Substitutions in a minibinder against a Chaetomiaceae heme haloperoxidase family protein

The target was a heme haloperoxidase family profile domain-containing protein from Chaetomiaceae.

Target sequence, possibly a single domain: MLNTLANHGFLPHHGKDISREVTQNALFDALNINKTLGSFLFDFAITTNPTANATTFSLNDLGNHNILEHDASLSRSDAYFGNVLTFNQTVFDETKRYWTGKTINIKMAAKARLARIKTSKATNPTYQMSDLGDAFTYGESAAYVVVFGDKKSGTVKRSWVEWLFEHEQFPQHLGWRRPAELFQSADLDHYMEEMQNITKTLDGPGGPRGKRQASHFGW

Starting minibinder sequence: NAELRDRFFSLAFRLLFKTALLSEKVADAEAKKARDGDGDGDDDEALARDQRRLAVLEKLAARVVKEMRAGYTDESVAEVRSKNDQREEALR

A model of the two together, with the target as the first chain:
């Protein structure tokens, strides 16, 4: 998402000197995200800059493992395997398997999230998911459906999401436009809760391992 | 230690997100009052309470962000900057 904002000029194209106001304005102007939510995201982004009194961050700072960047990304490699800041088609091809129709919903996003976690646990001997990272995985998985797509229906066109991730550009040529309705923190909270509830049902009798088992060893 | 830092950062997420939620609730209530004029006394009291709560949460949020950043040492700063340089070089 943030690379897309830089590619479109909502963020500085060099990805440096990103202030609170710049973050808030970019997310609002591009995606109609409430500036209070942009400020929340900035609070975590600024912690990736190790300079104690800094008021800006760089996109490269976000590679600082286990603050915003985490294992089991939908589209990026785990830290063990290498570059965490660039799109990885092999990782994203796994995520796409769980988008089984022309329209992605929250259940499909929940399944894709859980599948990436399972694959990372099985293939990454250093796999680690902090409690903070776990919280961000729910937010990130909800966001491409309801921030980028349609928060009223809880759905998004699959073709729009594929373009966004694979090209790091807004798919305006496919009919996507800036959402007309302000996206609030309360909207994100609602869909994160829905995704958590769905994930629990995937862990029912005979289901995959769920959040309640996350306290066991890394694999 | 790393486990305590992880638990602190998780609690920070909850606090900062709660602050964002209350900020939006207050802003919505303030905008409604500006459009429609004063509500009844119960609505005005609820807004005043939420405004006071928000002020407390904003102060606490600022301290929490400062504390999250206080965990860096000179050695860890150097390590992060070295990794940043390596990533920047790899992207060229």
């Amino acid at each position: 998402m943030l690379n897309t904002l830089a590619n479109h000029g909502f963020l500085p194209h060099h990805g440096k000197d990103i202030s609170r106001e710049v973050t808030q304005n970019a997310l609002f102007d591009a995606l109609n995200i409430n500036k209070t939510l942009g400020s929340f995201l900035f609070d975590f982004a600024i912690t990736t800059n190790p300079t104690a009194n800094a008021t800006t961050f760089s996109l490269n700072d976000l590679g600082n493992h286990n603050i915003l960047e985490h294992d089991a990304s939908l589209s990026r490699s785990d830290a063990y395997f290498g570059n965490v800041l660039t799109f990885n088609q092999t990782v994203f091809d796994e995520t796409k398997r769980y988008w089984t129709g022309k329209t992605i919903n929250i259940k499909m996003a929940a399944k894709a999230r859980l599948a990436r976690i399972k694959t990372s646990k099985a293939t990454n001997p250093t796999y680690q998911m902090s409690d903070l990272g776990d919280a961000f995985t729910y937010g990130e998985s909800a966001a491409y459906v309801v921030v980028f797509g349609d928060k009223k229906s809880g759905t998004v066109k699959r073709s729009w999401v594929e373009w966004l991730f694979e090209h790091e550009q807004f798919p305006q040529h496919l009919g996507w436009r800036r959402p007309a309705e302000l996206f609030q923190s309360a909207d994100l909270d609602h869909y994160m809760e829905e995704m958590q509830n769905i994930t629990k049902t995937l862990d029912g009798p005979g289901g995959p391992r769920g959040k309640r088992q996350a306290s066991h060893f890394g694999w | 230690n790393a486990e305590l830092r992880d638990r602190f950062f998780s609690l920070a997420f909850r606090l900062l997100f709660k602050t964002a939620l209350l900020s939006e609730k207050v802003a919505d209530a303030e905008a409604k009052k500006a459009r429609d004029g004063d509500g009844d006394g119960d609505d005005d009291e609820a807004l005043a309470r939420d405004q006071r709560r928000l002020a407390v949460l904003e102060k606490l949020a600022a301290r929490v962000v400062k504390e999250m950043r206080a965990g860096y040492t000179d050695e860890s700063v150097a390590e992060v900057r070295s990794k940043n340089d390596q990533r920047e070089e790899a992207l060229r």

All structures were computed, and every outcome is a prediction drawn from the modeled interface rather than a measurement.

The variant F13M+S23N+E88F was predicted to destabilize the complex greatly relative to the starting design, which served as the reference. Binder F13, in helix 1, had rested against a hydrophobic patch formed by target F40, F44, L132, A135 and F136. Methionine reached target D43 but gave up A135 and F136, and nearby packing thinned. Binder N23 gained packing against target T36, while E88F removed a helix 3 salt bridge to target K16. Poorer filling of the patch and the lost bridge may both have contributed.

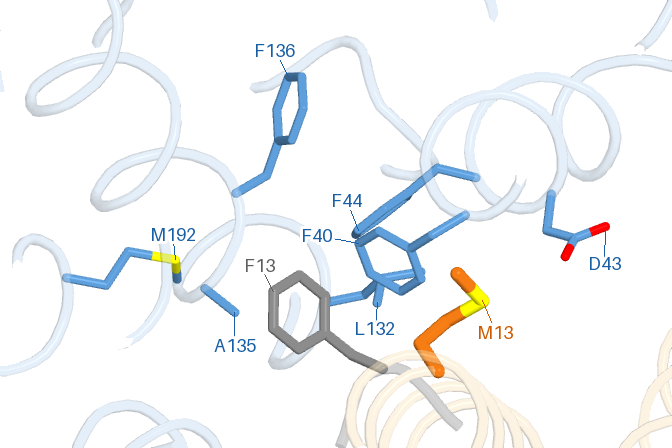
Binder F13M near target F40, F44, L132 and F136, with the old side chain gray, the new one orange and target residues blue. Here and below, any dashes link polar atoms that lie close in one sampled model; the text counts only contacts that most of the models share.

L16M+V77Y also underperformed by a wide margin in silico. In helix 1, M16 kept leucine's contacts with target F40 and F44 and added D43, while Y77 in helix 3 added target I67. However, binder Y72 and V80 lost their packing against target P50, and Y72 lost its hydrogen bond to target N64. The larger tyrosine may have disturbed its neighbors, although a cost from the flexible methionine could not be excluded.

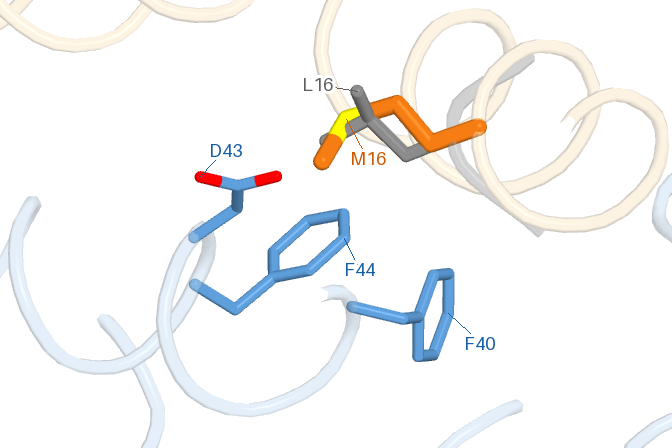
Binder L16M beside target F40, D43 and F44.

A20M+D28R+V80I was predicted to be damaging. Binder A20 had only grazed the target, whereas methionine lay against T36, L37, F40 and S185. Binder R28 gained a hydrogen bond to target Q184, and I80 lost contact with target N64. Meanwhile, binder F17 lost target S185 and L188, and binder E24 lost its bond to the target A186 backbone. Bulk at position 20 may have crowded these helix 1 neighbors.

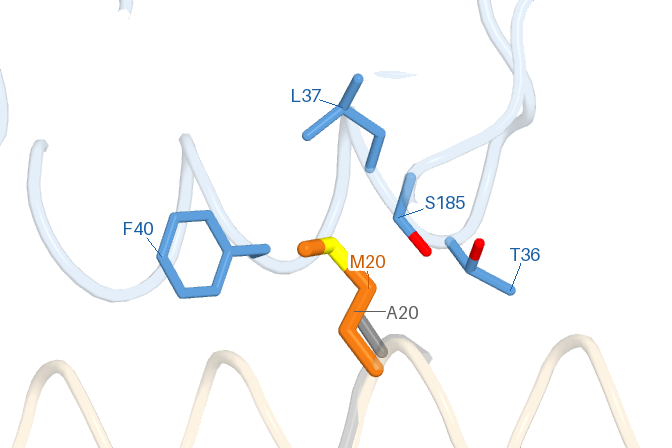
Binder A20M with target T36, L37, F40 and S185.

L21R+Y72F underperformed the reference in silico. Arginine at helix 1 position 21 formed a salt bridge with target D189 but gave up leucine's contact with A186. In the binder loop, Y72 had hydrogen-bonded to target N64 and the T47 backbone and leaned on P50. Phenylalanine, lacking the hydroxyl, held no lasting contact, and the new bridge apparently did not repay these losses.

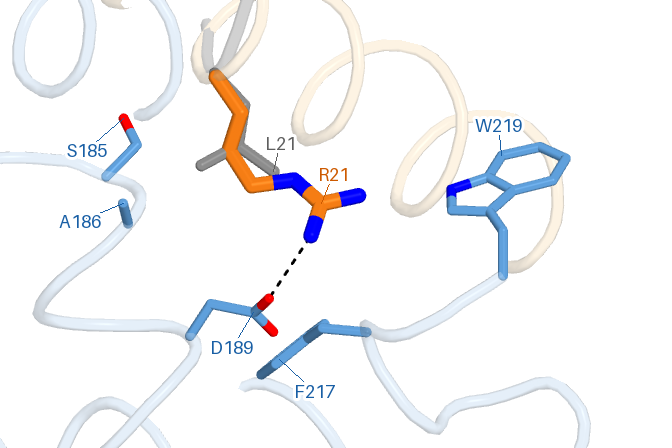
Binder L21R near target S185, A186 and D189.

Severe destabilization was predicted for L21Y+M68T. Binder L21 had lain against target S185, A186 and D189, and M68 in helix 2 against target F44 and T47. The variant could not be placed reliably, so its contacts were unknown. Tyrosine may have been too bulky for one site, or threonine too short for the other.

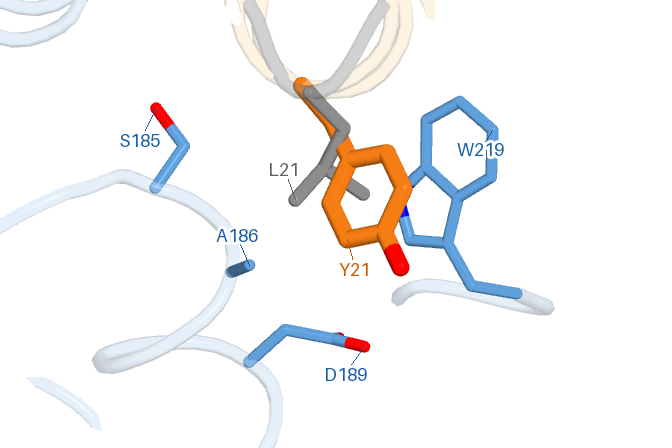
Binder L21Y with target S185, A186, D189 and W219.

F13S+A20H+E24L was likewise predicted to be highly damaging and had no dependable binding mode. Serine removed the ring that had filled the hydrophobic patch, and histidine added bulk at position 20. Binder E24, in helix 1, had hydrogen-bonded to target T36 and S185 and to the backbone of S185 and A186, bonds that a leucine side chain cannot make. Any of these changes could have contributed.

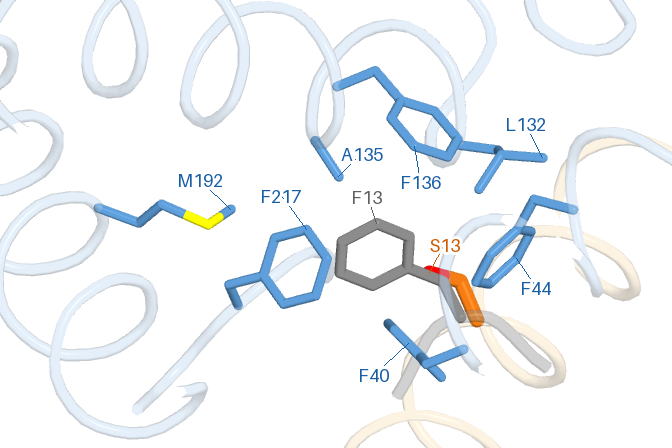
Binder F13S among target F40, F44, L132, A135 and F136.

L21I+R69N+R87Y outperformed the starting design in silico and became the reference, with all three substitutions carried forward. Isoleucine preserved the packing against target S185, A186 and D189. In helix 2, N69 lost arginine's hydrogen bonds to the target backbone at T51, A52 and A54. In helix 3, Y87 lost the contacts with target N60, G63 and L85, and binder Y72 also disengaged. In exchange, binder R5 bonded to the target N66 backbone, while binder D6 gained packing against target D131 and a bond to the L132 backbone. Releasing the outlying contacts may have let helix 1 seat better, but no single substitution could be credited.

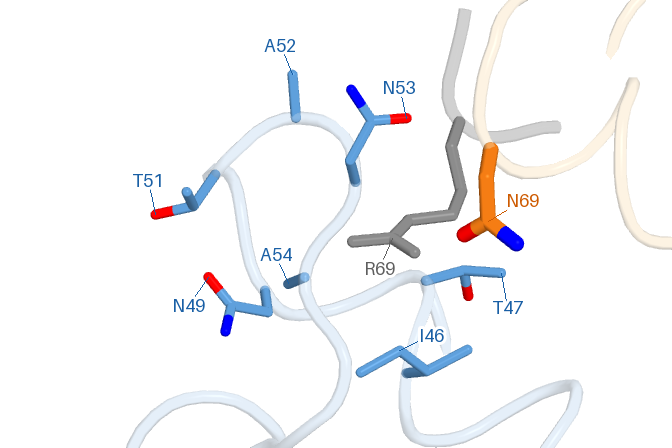
Binder R69N near target I46, T47, T51, A52 and A54.

Against this new reference, F9H+F13L+E24I was predicted to destabilize the complex severely, and no reliable placement emerged. Binder F9, in helix 1, had covered target F44, T47 and L132, adjoining the patch occupied by binder F13. The variant made one ring more polar, replaced the other with a smaller side chain and removed the E24 carboxylate, probably weakening hydrophobic and polar anchoring together.

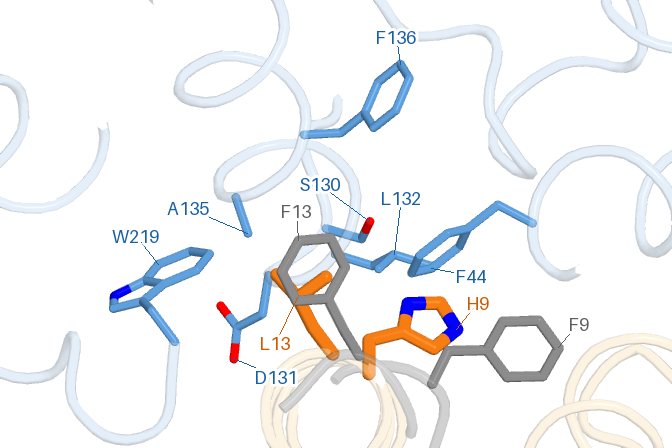
Binder F13L and F9H with target F44, L132, A135 and F136.

D6E+S10V+L16Q underperformed in silico. Binder E6 kept aspartate's hydrogen bonds to the backbone of target D131 and L132, but lost its packing against D131 while staying near that like charge. Binder V10 packed more closely than serine against D131 and L132. Glutamine at position 16 retained target F40 but lost F44, suggesting that a polar amide suited this aromatic surface less well than leucine.

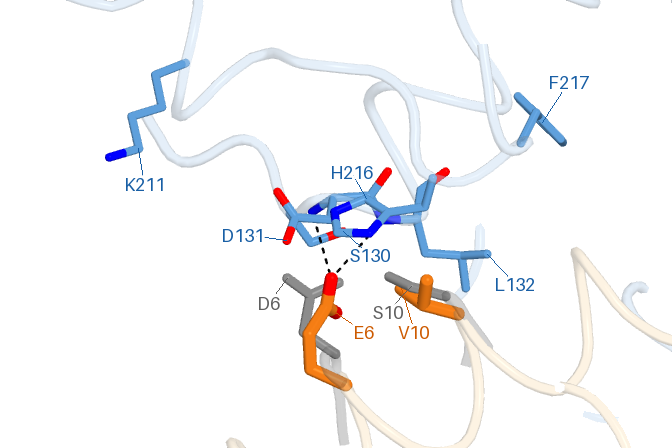
Binder D6E and S10V beside target S130, D131 and L132.

F13I+R14T+F17W was predicted to be tolerated, with no clear gain, and was not carried forward. Binder I13 retained most of the hydrophobic patch, losing target A135 and M192 but reaching F217. Binder T14 largely gave up arginine's contacts with target H216 and F217. Tryptophan at position 17 lost target M192 but added L37, F217 and a hydrogen bond to D189. Gains and losses may have balanced, and a ring at position 13 was not essential in this combination.

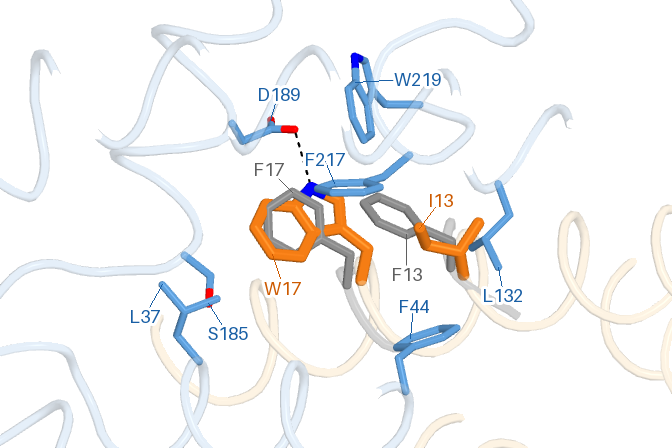
Binder F17W and F13I near target L37, F44, L132, D189 and F217.

S10R+I21R+E24L fell far below the reference in silico, and its position on the target was uncertain. It placed a long arginine where serine had only brushed target D131 and L132, put another at the nonpolar position 21, and again removed the hydrogen-bonding group of binder E24. Loss of that anchor was a plausible cause, though the arginines may have added to it.

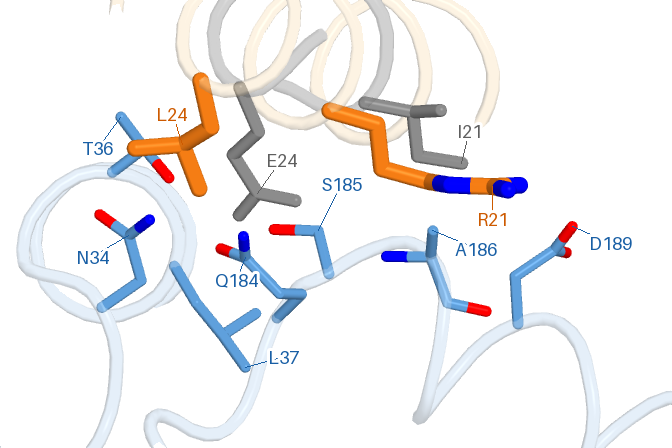
Binder E24L and I21R, overlaid on the reference pose, with target N34, T36, S185, A186 and D189.

A12N+L16K+D28Q was predicted to be strongly damaging. Binder N12 lost alanine's faint contact with target F44, whereas Q28 preserved a hydrogen bond to target Q184. Lysine at position 16 traded target F44 for D43, and binder R5 and D6 lost their bonds to the backbone of target N66 and L132, respectively. A charge beside the target's phenylalanines may have unsettled helix 1.

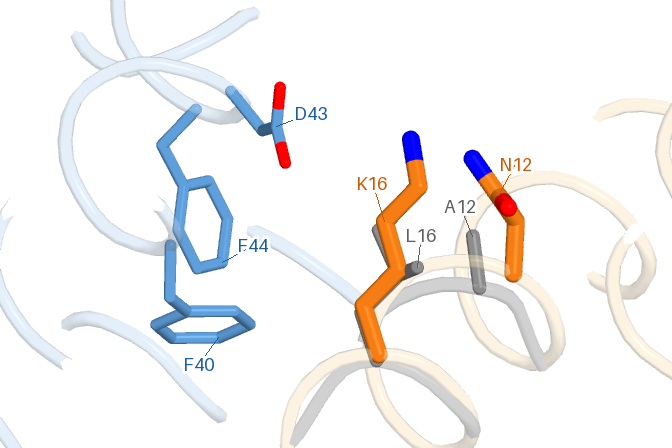
Binder L16K and A12N with target F40, D43 and F44.

For L16M+E24L, the prediction was again marked destabilization, with no trustworthy model of the complex. Methionine at position 16 had earlier preserved contact with target F40 and F44, so losing the glutamate's bonds around target T36 and S185 seemed the likelier cause. That earlier variant had also fared badly, however, so methionine could not be assumed harmless.

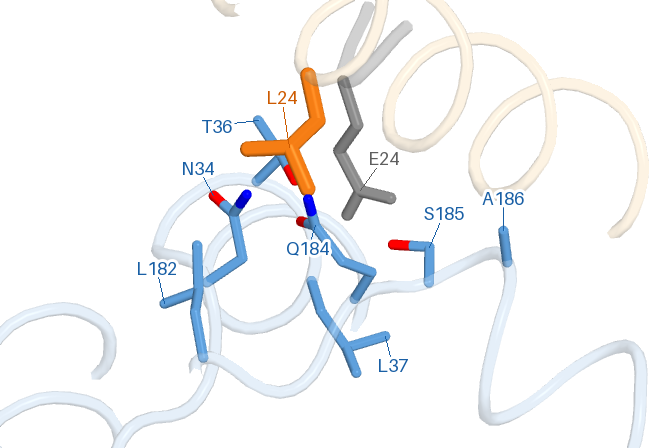
Binder E24L, superimposed on the reference pose, near target N34, T36, Q184, S185 and A186.

R5F+L16K+F17H underperformed substantially in silico. Binder K16 formed a salt bridge with target D43 while still touching F40 and F44, and binder H17 bonded to the target S185 backbone but lost M192. Phenylalanine at position 5 abandoned arginine's contacts with target N66 and I67, and binder D6, F9 and D28 also lost interactions. The new bonds may not have repaid these losses and the cost of partly burying polar groups.

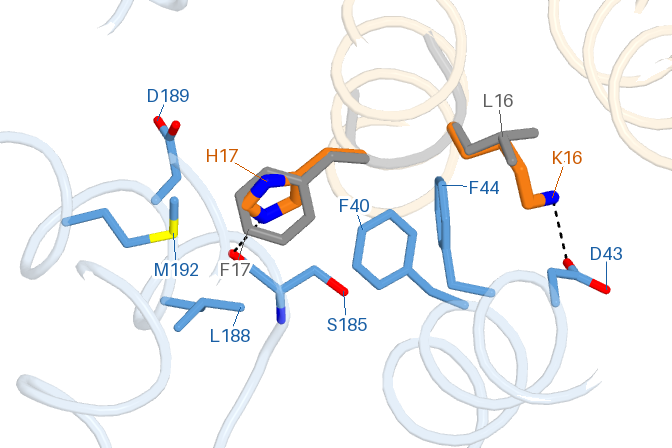
Binder F17H and L16K beside target F40, D43, F44, S185 and D189.

F9L+F17W+A20L was predicted to destabilize the complex. Binder W17 again reached target L37 and bonded to D189, and binder L20 settled against target T36, L37, F40 and S185. However, leucine at position 9 kept only target L132, losing F44 and T47, and binder R5 and D6 lost bonds to the target backbone. Extra bulk midway along helix 1, the smaller side chain at position 9, or both may have loosened the helix's N-terminal end.

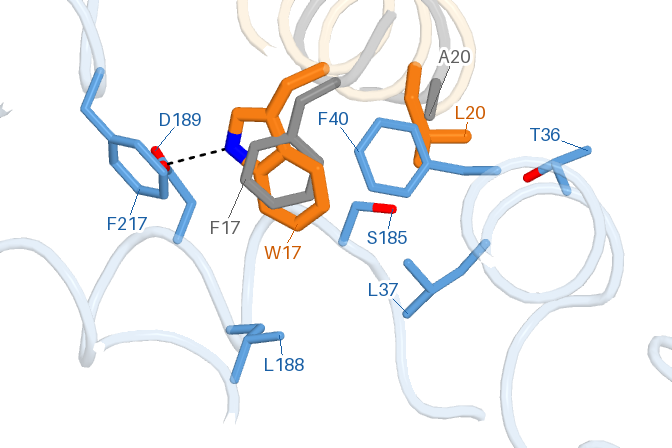
Binder F17W and A20L with target T36, L37, F40, S185 and D189.

F17M+D74E was predicted to be advantageous, and both substitutions were retained. Binder M17 kept target F40, S185 and D189 but lost L188 and M192, and binder R5 lost its bond to target N66. Position 74, in helix 3, had no persistent target contact before or after. The contacts did not explain the improvement, and neither substitution was tested alone.

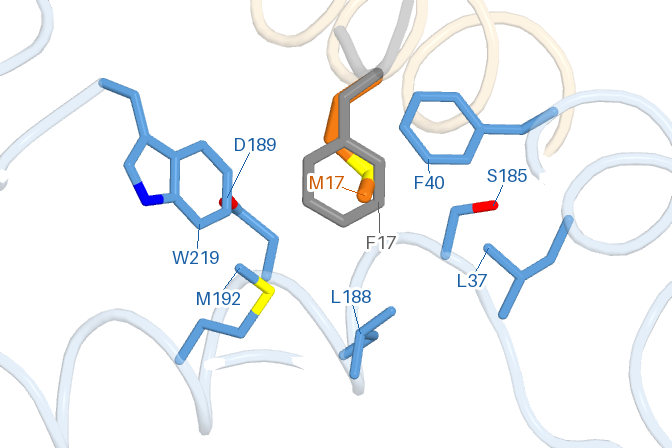
Binder F17M near target F40, S185, L188, D189 and M192.

The best design overall therefore carried F17M+L21I+R69N+D74E+R87Y. It far outperformed the starting design in silico, and its interface was modeled with confidence.

Final minibinder sequence: NAELRDRFFSLAFRLLMKTAILSEKVADAEAKKARDGDGDGDDDEALARDQRRLAVLEKLAARVVKEMNAGYTEESVAEVRSKNDQYEEALR

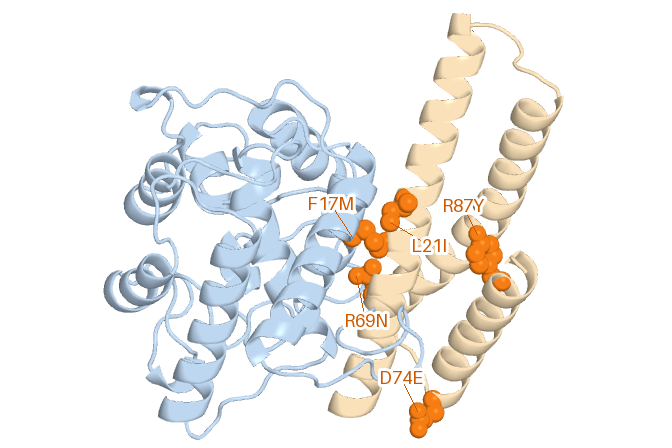
The whole final complex, with the target pale blue, the binder pale orange and side chains that differ from the start as orange spheres.

Taken together, the predictions favored an interface carried by binder helix 1. At its center, hydrophobic F9, F13 and L16 covered the target surface around F40, F44, L132 and F136. Further along, nonpolar M17 and I21 lay against target S185 and D189, and the E24 carboxylate bonded to target T36, S185 and A186. Every variant that made E24 hydrophobic lost a reliable binding mode, although each carried other substitutions. Polar residues held the ends, with binder D6 and S10 bonding to the target backbone around L132 and binder D28 to target Q184. From helix 2, V65 and M68 added packing against target D43, F44 and T47, whereas the starting contacts of binder R69 and R87 were dispensable.

With the caution that all substitutions were tested in combination, the predictions favored keeping leucine at binder position 16, a small residue at 20 and glutamate at 24. They disfavored variants with polar or charged side chains at positions 9, 13, 16 or 17, or with arginine or tyrosine at 21, even when a new salt bridge or hydrogen bond formed.